The target is an HPt domain-containing protein from Polynucleobacter cosmopolitanus: MQTKKLNLSATKNDDGLWDDDRVMSCCLLISKSSYQKIVVDFFEKNHRVDFLITALEDEKSSAILQECHALKGATSMIGLIGFNVLIESIEQSVNRNDFLNKKEMIENLKNILNRSKARFYKDNQSKE

The starting design is a 67-residue minibinder: SEEEEVKRVVERVFRLAVSIGDQDEFLRTVASILAKLPASVRRRVLEILKLYAKDLAEDIERRLRRR

Backbone model:
């Protein structure tokens, strides 16, 4: 609990939400403007997280693993490391056919997505 | 220039990865785009994608081989 609160209030890489090196690399590769638009599109237009949540609710192992695989690809590219780690944890549970904590998995997905989104907009909004 | 085209294609792949909800549709779309590129551009795009998302780049390469 203390570790989570400390991570929430930090804007550094210790909160585990964003891979700062990957973010910098993307910005150099395709420009900061293009990177930002892609991340905004992920948070605002991407439905894969909704599909994953539905699959978890239905305990459809194949669909869950399929959505996790796709999300890992997208989140790895943009440096969303905290989300990616959670996705891997979900895959491990599903591979064990363990849905005991599916409600917690869903809440953790929403929480880490919201925290990552808030950090991104805080870091980028005030300078537009 | 060739570098500019590589960057535009990489950006397009990144954008598709976050926007297309169906993974098979995504892979099919990207493979089609890459197959129409000059070989040097396609190779460079795939090298970059491997640095950012190795498993995704390998999925795309696998799809290209099946064309």
């Amino acid at each position: 609990m203390q570790t989570k609160k400390l991570n929430l209030s930090a804007t550094k890489n210790d909160d585990g939400l964003w891979d700062d090196d990957r973010v910098m690399s993307c910005c150099l590769l395709i420009s900061k403007s293009s990177y930002q638009k892609i991340v905004v599109d992920f948070f605002e237009k991407n439905h894969r997280v909704d599909f994953l949540i539905t699959a978890l609710e239905d305990e459809k192992s194949s669909a869950i693993l399929q959505e996790c695989h796709a999300l890992k690809g997208a989140t790895s590219m943009i440096g969303l490391i905290g989300f990616n780690v959670l996705i891997e944890s979900i895959e491990q549970s599903v591979n064990r056919n363990d849905f005991l904590n599916k409600k917690e998995m869903i809440e953790n997905l929403k929480n880490i997505l919201n925290r990552s989104k808030a950090r991104f907009y805080k870091d980028n909004q005030s300078k537009e | 220039s060739e570098e500019e085209e590589v960057k535009r294609v990489v950006e397009r792949v990144f954008r598709l990865a976050v926007s297309i909800g169906d993974q098979d549709e995504f892979l099919r779309t990207v493979a089609s785009i890459l197959a129409k590129l000059p070989a040097s551009v396609r190779r460079r795009v795939l090298e970059i994608l491997k640095l950012y998302a190795k498993d995704l780049a390998e999925d795309i390469e696998r799809r290209l081989r099946r064309r």

The site is mostly helical, spanning target Arg22 to Phe51 and His69 to Met77. All structures and binding outcomes here are computed, not measured. Each round changes the parent sequence, meaning the best binder so far.

## Round 1

Q: What is the predicted binding consequence of Glu11 to Ala?

A: Essentially unaltered binding. This first-helix position keeps its contact with target Ile30 but loses a hydrogen bond to Ser34, which seems dispensable. The parent sequence stays.

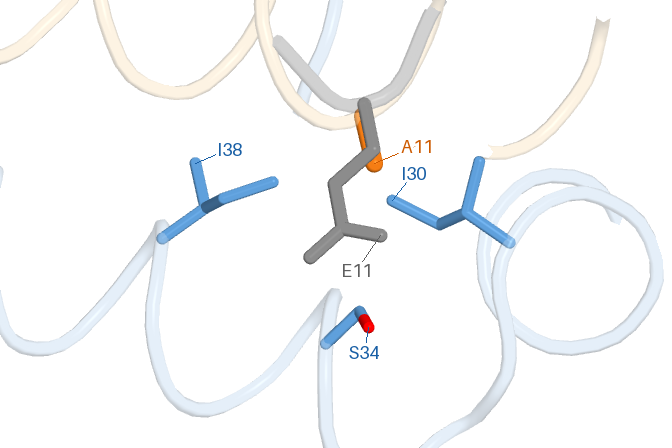
Glu11 to Ala, with the old side chain gray, the new one orange, and target Ile30, Ser34 and Ile38 blue. Here and below, any dashes link polar atoms that lie close in one sampled model; only those that persist from model to model count as bonds in the text.

## Round 2

Q: Good or bad for predicted binding: Lys7 to Arg?

A: Neither. In the first helix, lysine grazes target Leu29 and Ile30, while arginine rests against Leu29 without evident benefit.

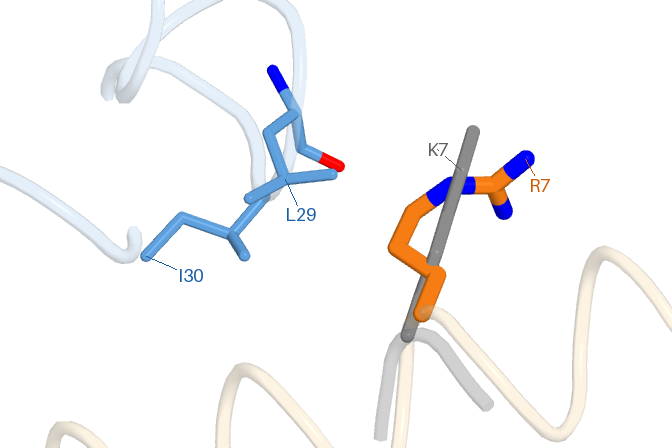
Lys7 to Arg beside target Leu29 and Ile30.

## Round 3

Q: Do Lys7 to Ser, Glu11 to Ala and Val18 to Phe enhance predicted affinity?

A: No, it is greatly diminished, and no reliable pose emerges. Binder Val18 sits against target Ile38 and Phe42, where phenylalanine may be too bulky, though that change is not isolated.

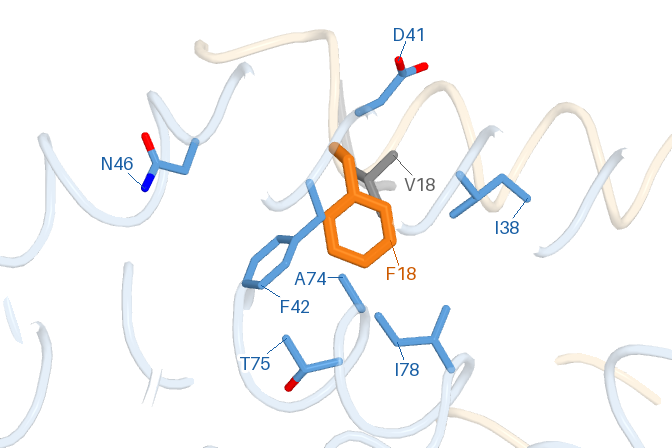
Val18 to Phe near target Ile38, Phe42 and Asn46.

## Round 4

Q: Is Leu56 to Glu expected to bind better or worse than the parent sequence?

A: Worse. The fourth-helix leucine lies against target Gly73 and Met77, whereas glutamate only brushes Gly73. A charge probably suits this nonpolar patch poorly.

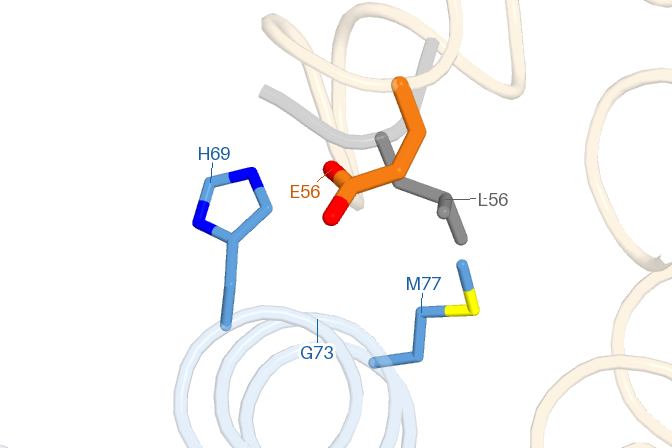
Leu56 to Glu beside target His69, Gly73 and Met77.

## Round 5

Q: How do Phe14 to Leu, Tyr52 to Asn and Asp59 to Ser affect modelled binding?

A: It is greatly reduced. Third-helix Tyr52 spans target Arg22, Ser25, Cys26, Leu29 and Met77, hydrogen bonding to the first two; asparagine reaches only Met77. That loss may dominate, but Ser59 also gives up a hydrogen bond to target His69. Leu14 keeps target Met77 and adds Ile38.

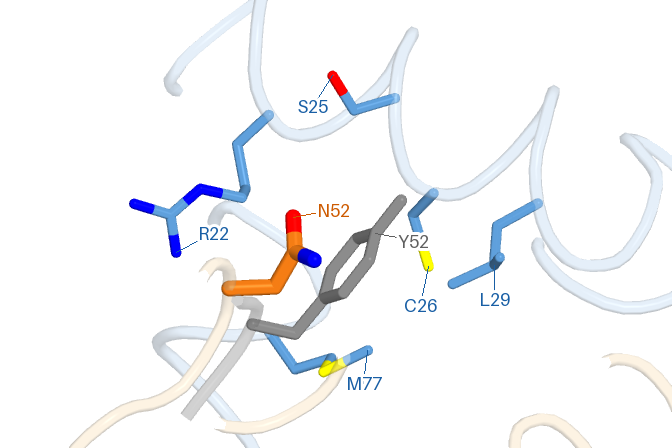
Tyr52 to Asn among target Arg22, Ser25, Cys26, Leu29 and Met77.

## Round 6

Q: Good or bad for predicted binding: Ser19 to Thr?

A: Good. This first-helix serine has no steady partner, while threonine meets target Asp41, perhaps thanks to its extra methyl group. Thr19 joins the parent sequence.

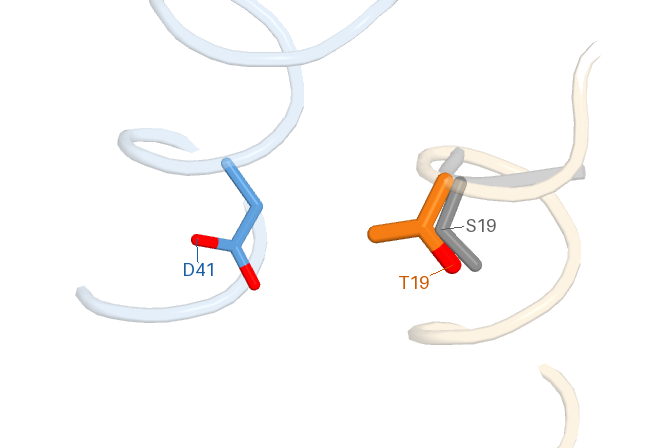
Ser19 to Thr beside target Asp41.

## Round 7

Q: Do Glu11 to Ala, Val18 to Ala and Leu56 to Thr enhance predicted affinity?

A: Yes, and all three carry forward. Ala11 keeps target Ile30 but loses Ser34. Ala18 retains target Phe42 and its backbone hydrogen bond to Asn46, releasing Ile38, which binder Phe14 now contacts. Thr56 and binder Ala53 settle against target Met77, which Leu56 only skims in this parent. Smaller side chains may allow closer seating, though none earns individual credit.

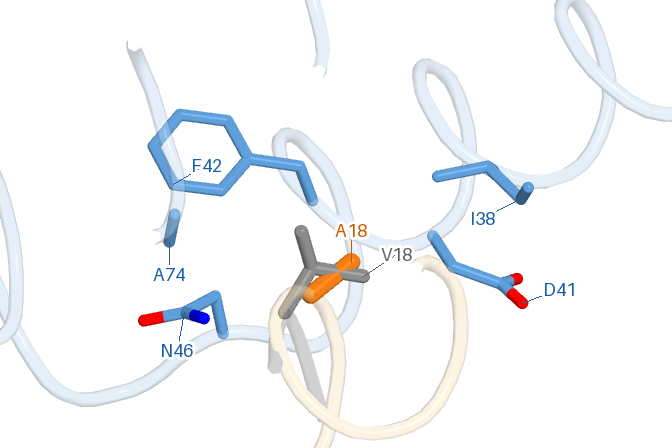
Val18 to Ala near target Ile38, Phe42 and Asn46.

## Round 8

Q: Would a variant with Ile48 to Lys, Tyr52 to His and Ala53 to Met be expected to bind better or worse?

A: Far worse. Lys48 still meets target Leu29, and loop residue Met53 still meets target Gly73 and Met77. His52 gains a backbone hydrogen bond with target Met77, but the binder loses those to Arg22 and Ser25, plausibly the main cost.

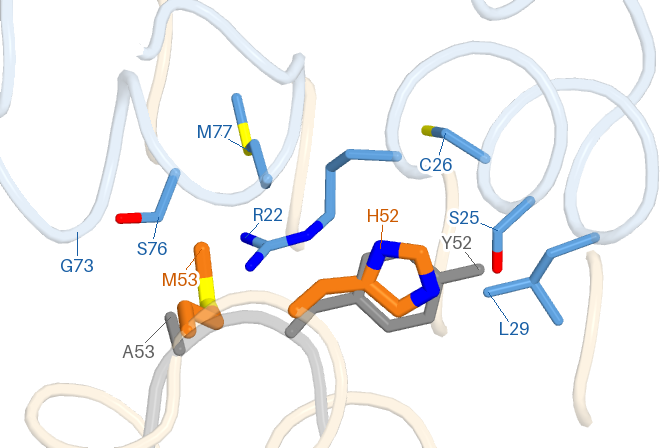
Tyr52 to His and Ala53 to Met near target Arg22, Ser25, Gly73 and Met77.

## Round 9

Q: What is the predicted consequence of Lys7 to Arg, Ala18 to Val and Ala53 to Gly?

A: Greatly reduced binding. Arg7 hydrogen bonds to the target backbone at Leu28 and Leu29. However, Val18 gains target Ile38 while losing the Asn46 bond, and Gly53 leaves target Gly73 and Met77. Binder Gln23 also loses its bond to target Arg48, suggesting disturbed seating.

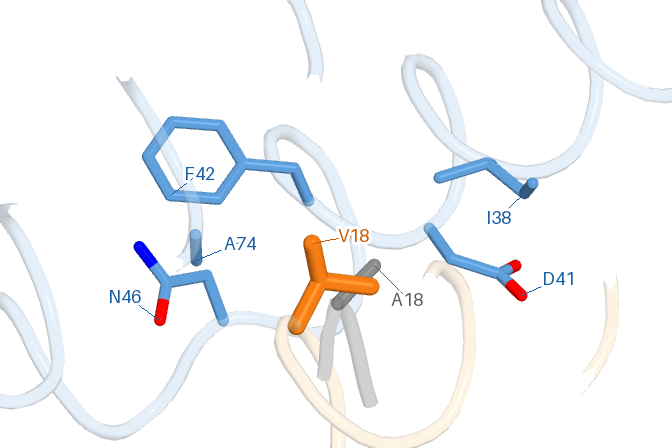
Ala18 to Val near target Ile38, Phe42 and Asn46.

## Round 10

Q: Good or bad for predicted binding: Lys7 to Asp, Ala11 to Asp and Ala18 to Met?

A: Very bad, with no dependable placement of the binder. The aspartates would face nonpolar target Leu29 and Ile30, and methionine may crowd target Phe42; any could contribute.

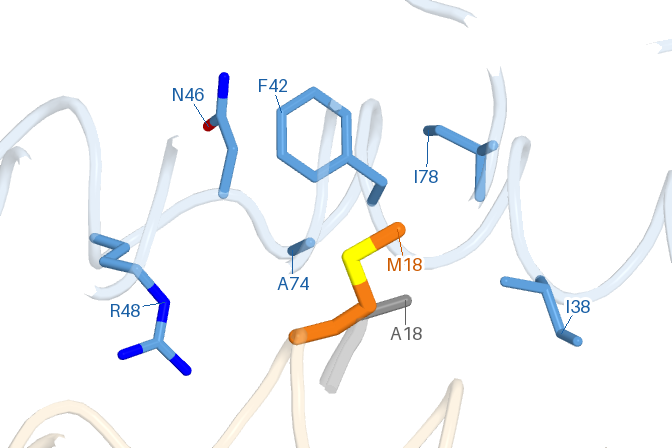
Ala18 to Met near target Phe42, Asn46 and Ala74.

## Round 11

Q: Do Gly21 to Asp, Gln23 to Tyr and Leu51 to Glu enhance predicted affinity?

A: Yes, and all enter the parent sequence. Loop residue Gly21 hardly reaches the target, whereas Asp21 hydrogen bonds to target His47, contacts Phe51 and bonds through its backbone to Arg48. This network may explain the gain, but is not isolated. Second-helix Tyr23 trades a bond to target Arg48 for contact with His69, while Glu51 preserves the backbone bond to target Arg22.

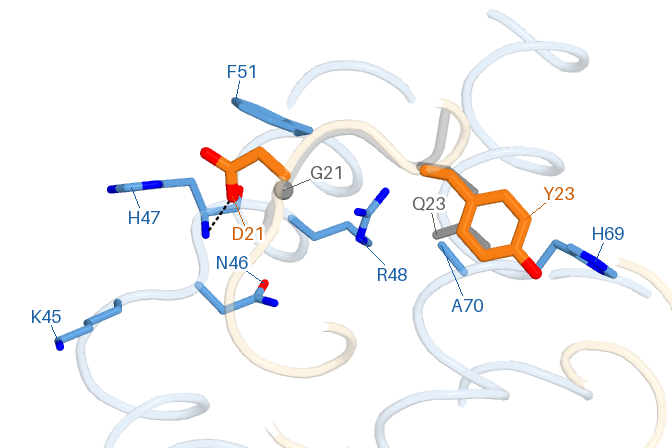
Gly21 to Asp and Gln23 to Tyr near target His47, Arg48, Phe51 and His69.

## Round 12

Q: With Arg15 to Lys, Ala18 to Arg and Leu49 to His, is expected binding better or worse?

A: Far worse, and the pose is uncertain. Lys15 conserves charge and binder Leu49 has no steady target partner, so the likeliest problem is a long, charged arginine where alanine meets target Phe42.

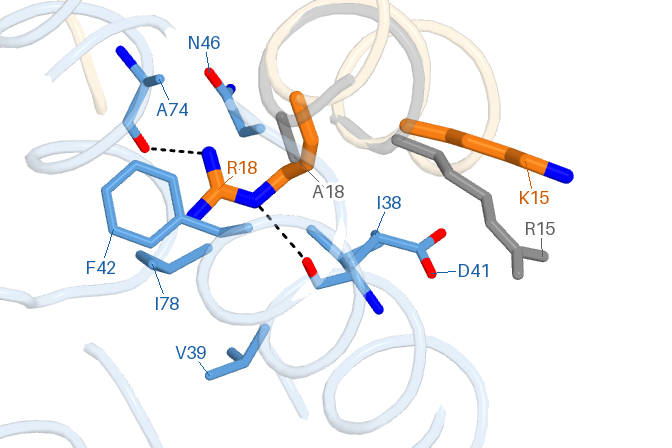
Ala18 to Arg and Arg15 to Lys near target Ile38, Asp41 and Phe42.

## Round 13

Q: How do Ala18 to Val, Asp21 to Gly and Tyr23 to Glu affect modelled binding?

A: It is reduced. Val18 again loses the bond to target Asn46, and Gly21 forfeits those to target His47 and Arg48. Glu23 forms a salt bridge with target Arg48, apparently too little compensation.

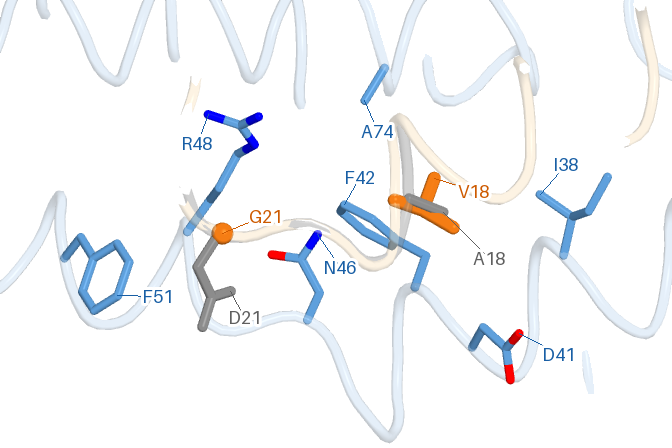
Ala18 to Val and Asp21 to Gly near target Phe42, Asn46, Arg48 and Phe51.

## Round 14

Q: Good or bad for predicted binding: Ala18 to Lys, Asp22 to Pro and Tyr52 to Asp?

A: Very bad. Without a trustworthy pose, causes are conjecture: lysine may crowd target Phe42, proline may distort the binder loop, and aspartate lacks the ring that covers target Cys26, Leu29 and Met77.

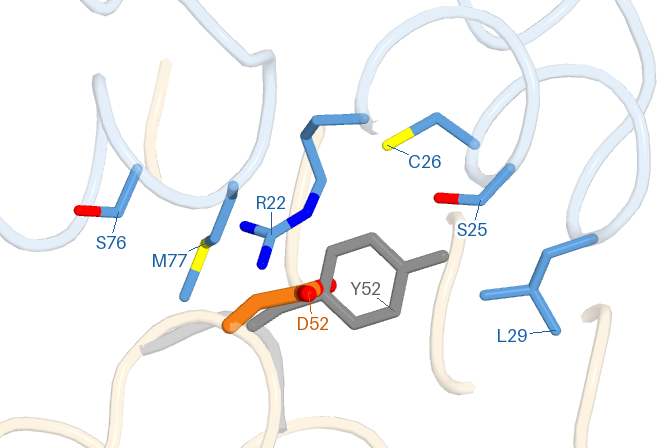
Tyr52 to Asp, overlaid on the parent's pose, near target Ser25, Cys26, Leu29 and Met77.

## Round 15

Q: Do Arg15 to Tyr, Asp22 to Trp and Asp55 to Ser enhance predicted affinity?

A: No, it is comparable, so the parent sequence stays. Tyr15 replaces a salt bridge to target Asp41 with a hydrogen bond and reaches Lys37. Trp22 meets target Phe51, Ser55 remains peripheral, and binder Phe14 loses target Ile38. Gains and losses may cancel.

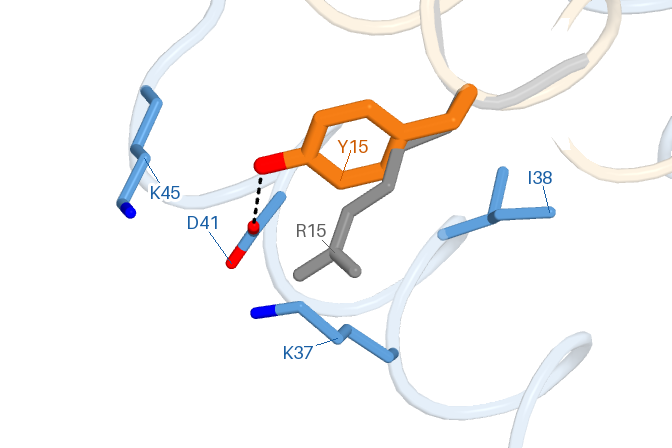
Arg15 to Tyr beside target Lys37, Ile38, Asp41 and Lys45.

## Round 16

Q: Is Arg15 to Ser expected to bind better or worse?

A: Neither. This first-helix position keeps target Ile38 but loses the Asp41 salt bridge. Removing a positive charge near target Lys45 may offset that loss.

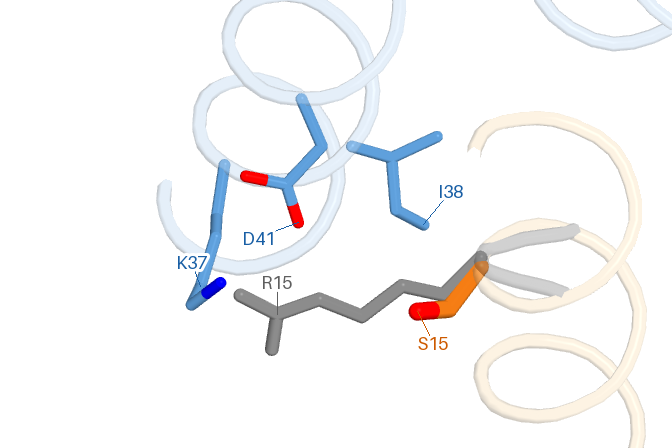
Arg15 to Ser beside target Lys37, Ile38 and Asp41.

## Round 17

Q: What is the predicted consequence of Lys7 to Arg, Arg15 to Ser and Arg66 to Ala?

A: Essentially unaltered binding. Arg7 keeps target Leu29, and binder position 66 has no steady partner either way. Ser15 only grazes target Ile38 and Asp41, again suggesting a dispensable salt bridge.

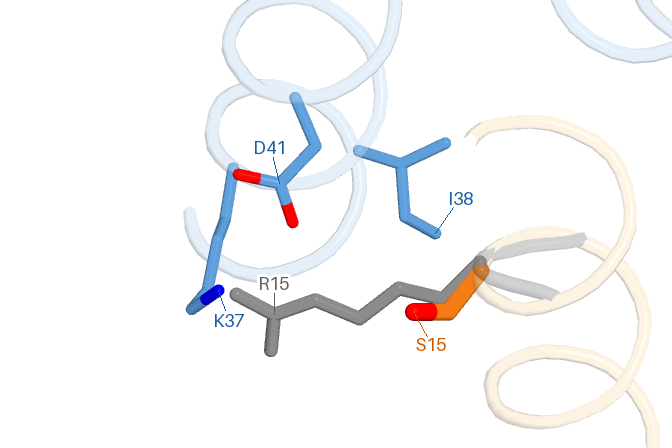
Arg15 to Ser near target Lys37, Ile38 and Asp41.

## Round 18

Q: Good or bad for predicted binding: Phe14 to Met?

A: Neither. From the first helix, both contact target Cys26, Ile38 and Met77, so nonpolar bulk seems sufficient without a ring. The parent sequence stays.

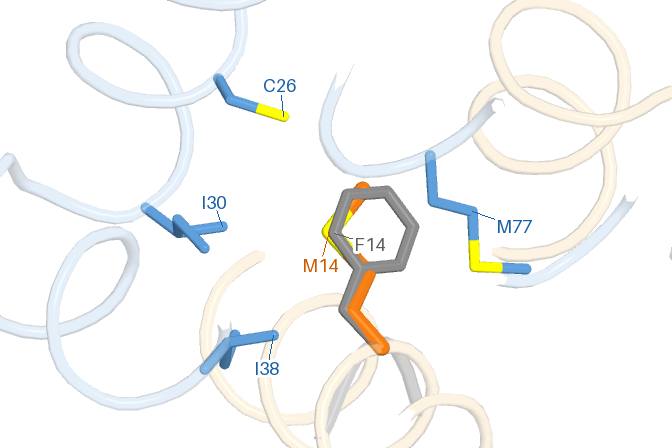
Phe14 to Met among target Cys26, Ile30, Ile38 and Met77.

## What this target wants

The best design comes from round 11 and is predicted to bind far better than the start: SEEEEVKRVVARVFRLAATIDDYDEFLRTVASILAKLPASVRRRVLEILKEYAKDTAEDIERRLRRR

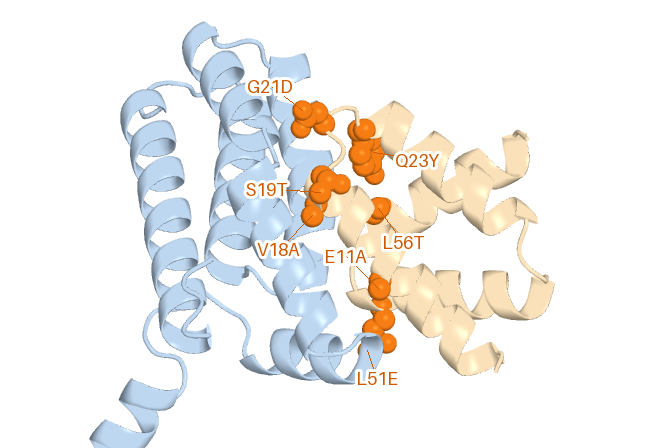
The final complex, with the target pale blue, the binder pale orange, and side chains differing from the start as orange spheres.

The predictions favor covering target Met77 and its neighbors with binder Phe14 (or methionine), Ala17, Tyr52, Ala53 and an uncharged residue such as Thr56. Tyr52 offers both a broad ring and hydrogen bonding to target Ser25. They also favor small Ala18 against target Phe42, Thr19 beside target Asp41, hydrogen-bonding Asp21 at target His47, and aromatic Tyr23 against target His69. Among the gains, only Thr19 is isolated.

Binder positions 7, 11 and 15 tolerate some substitution. The predictions argue against glutamate at 56 and, on evidence from combined changes, against replacing Tyr52 or putting a bulky or charged side chain at 18.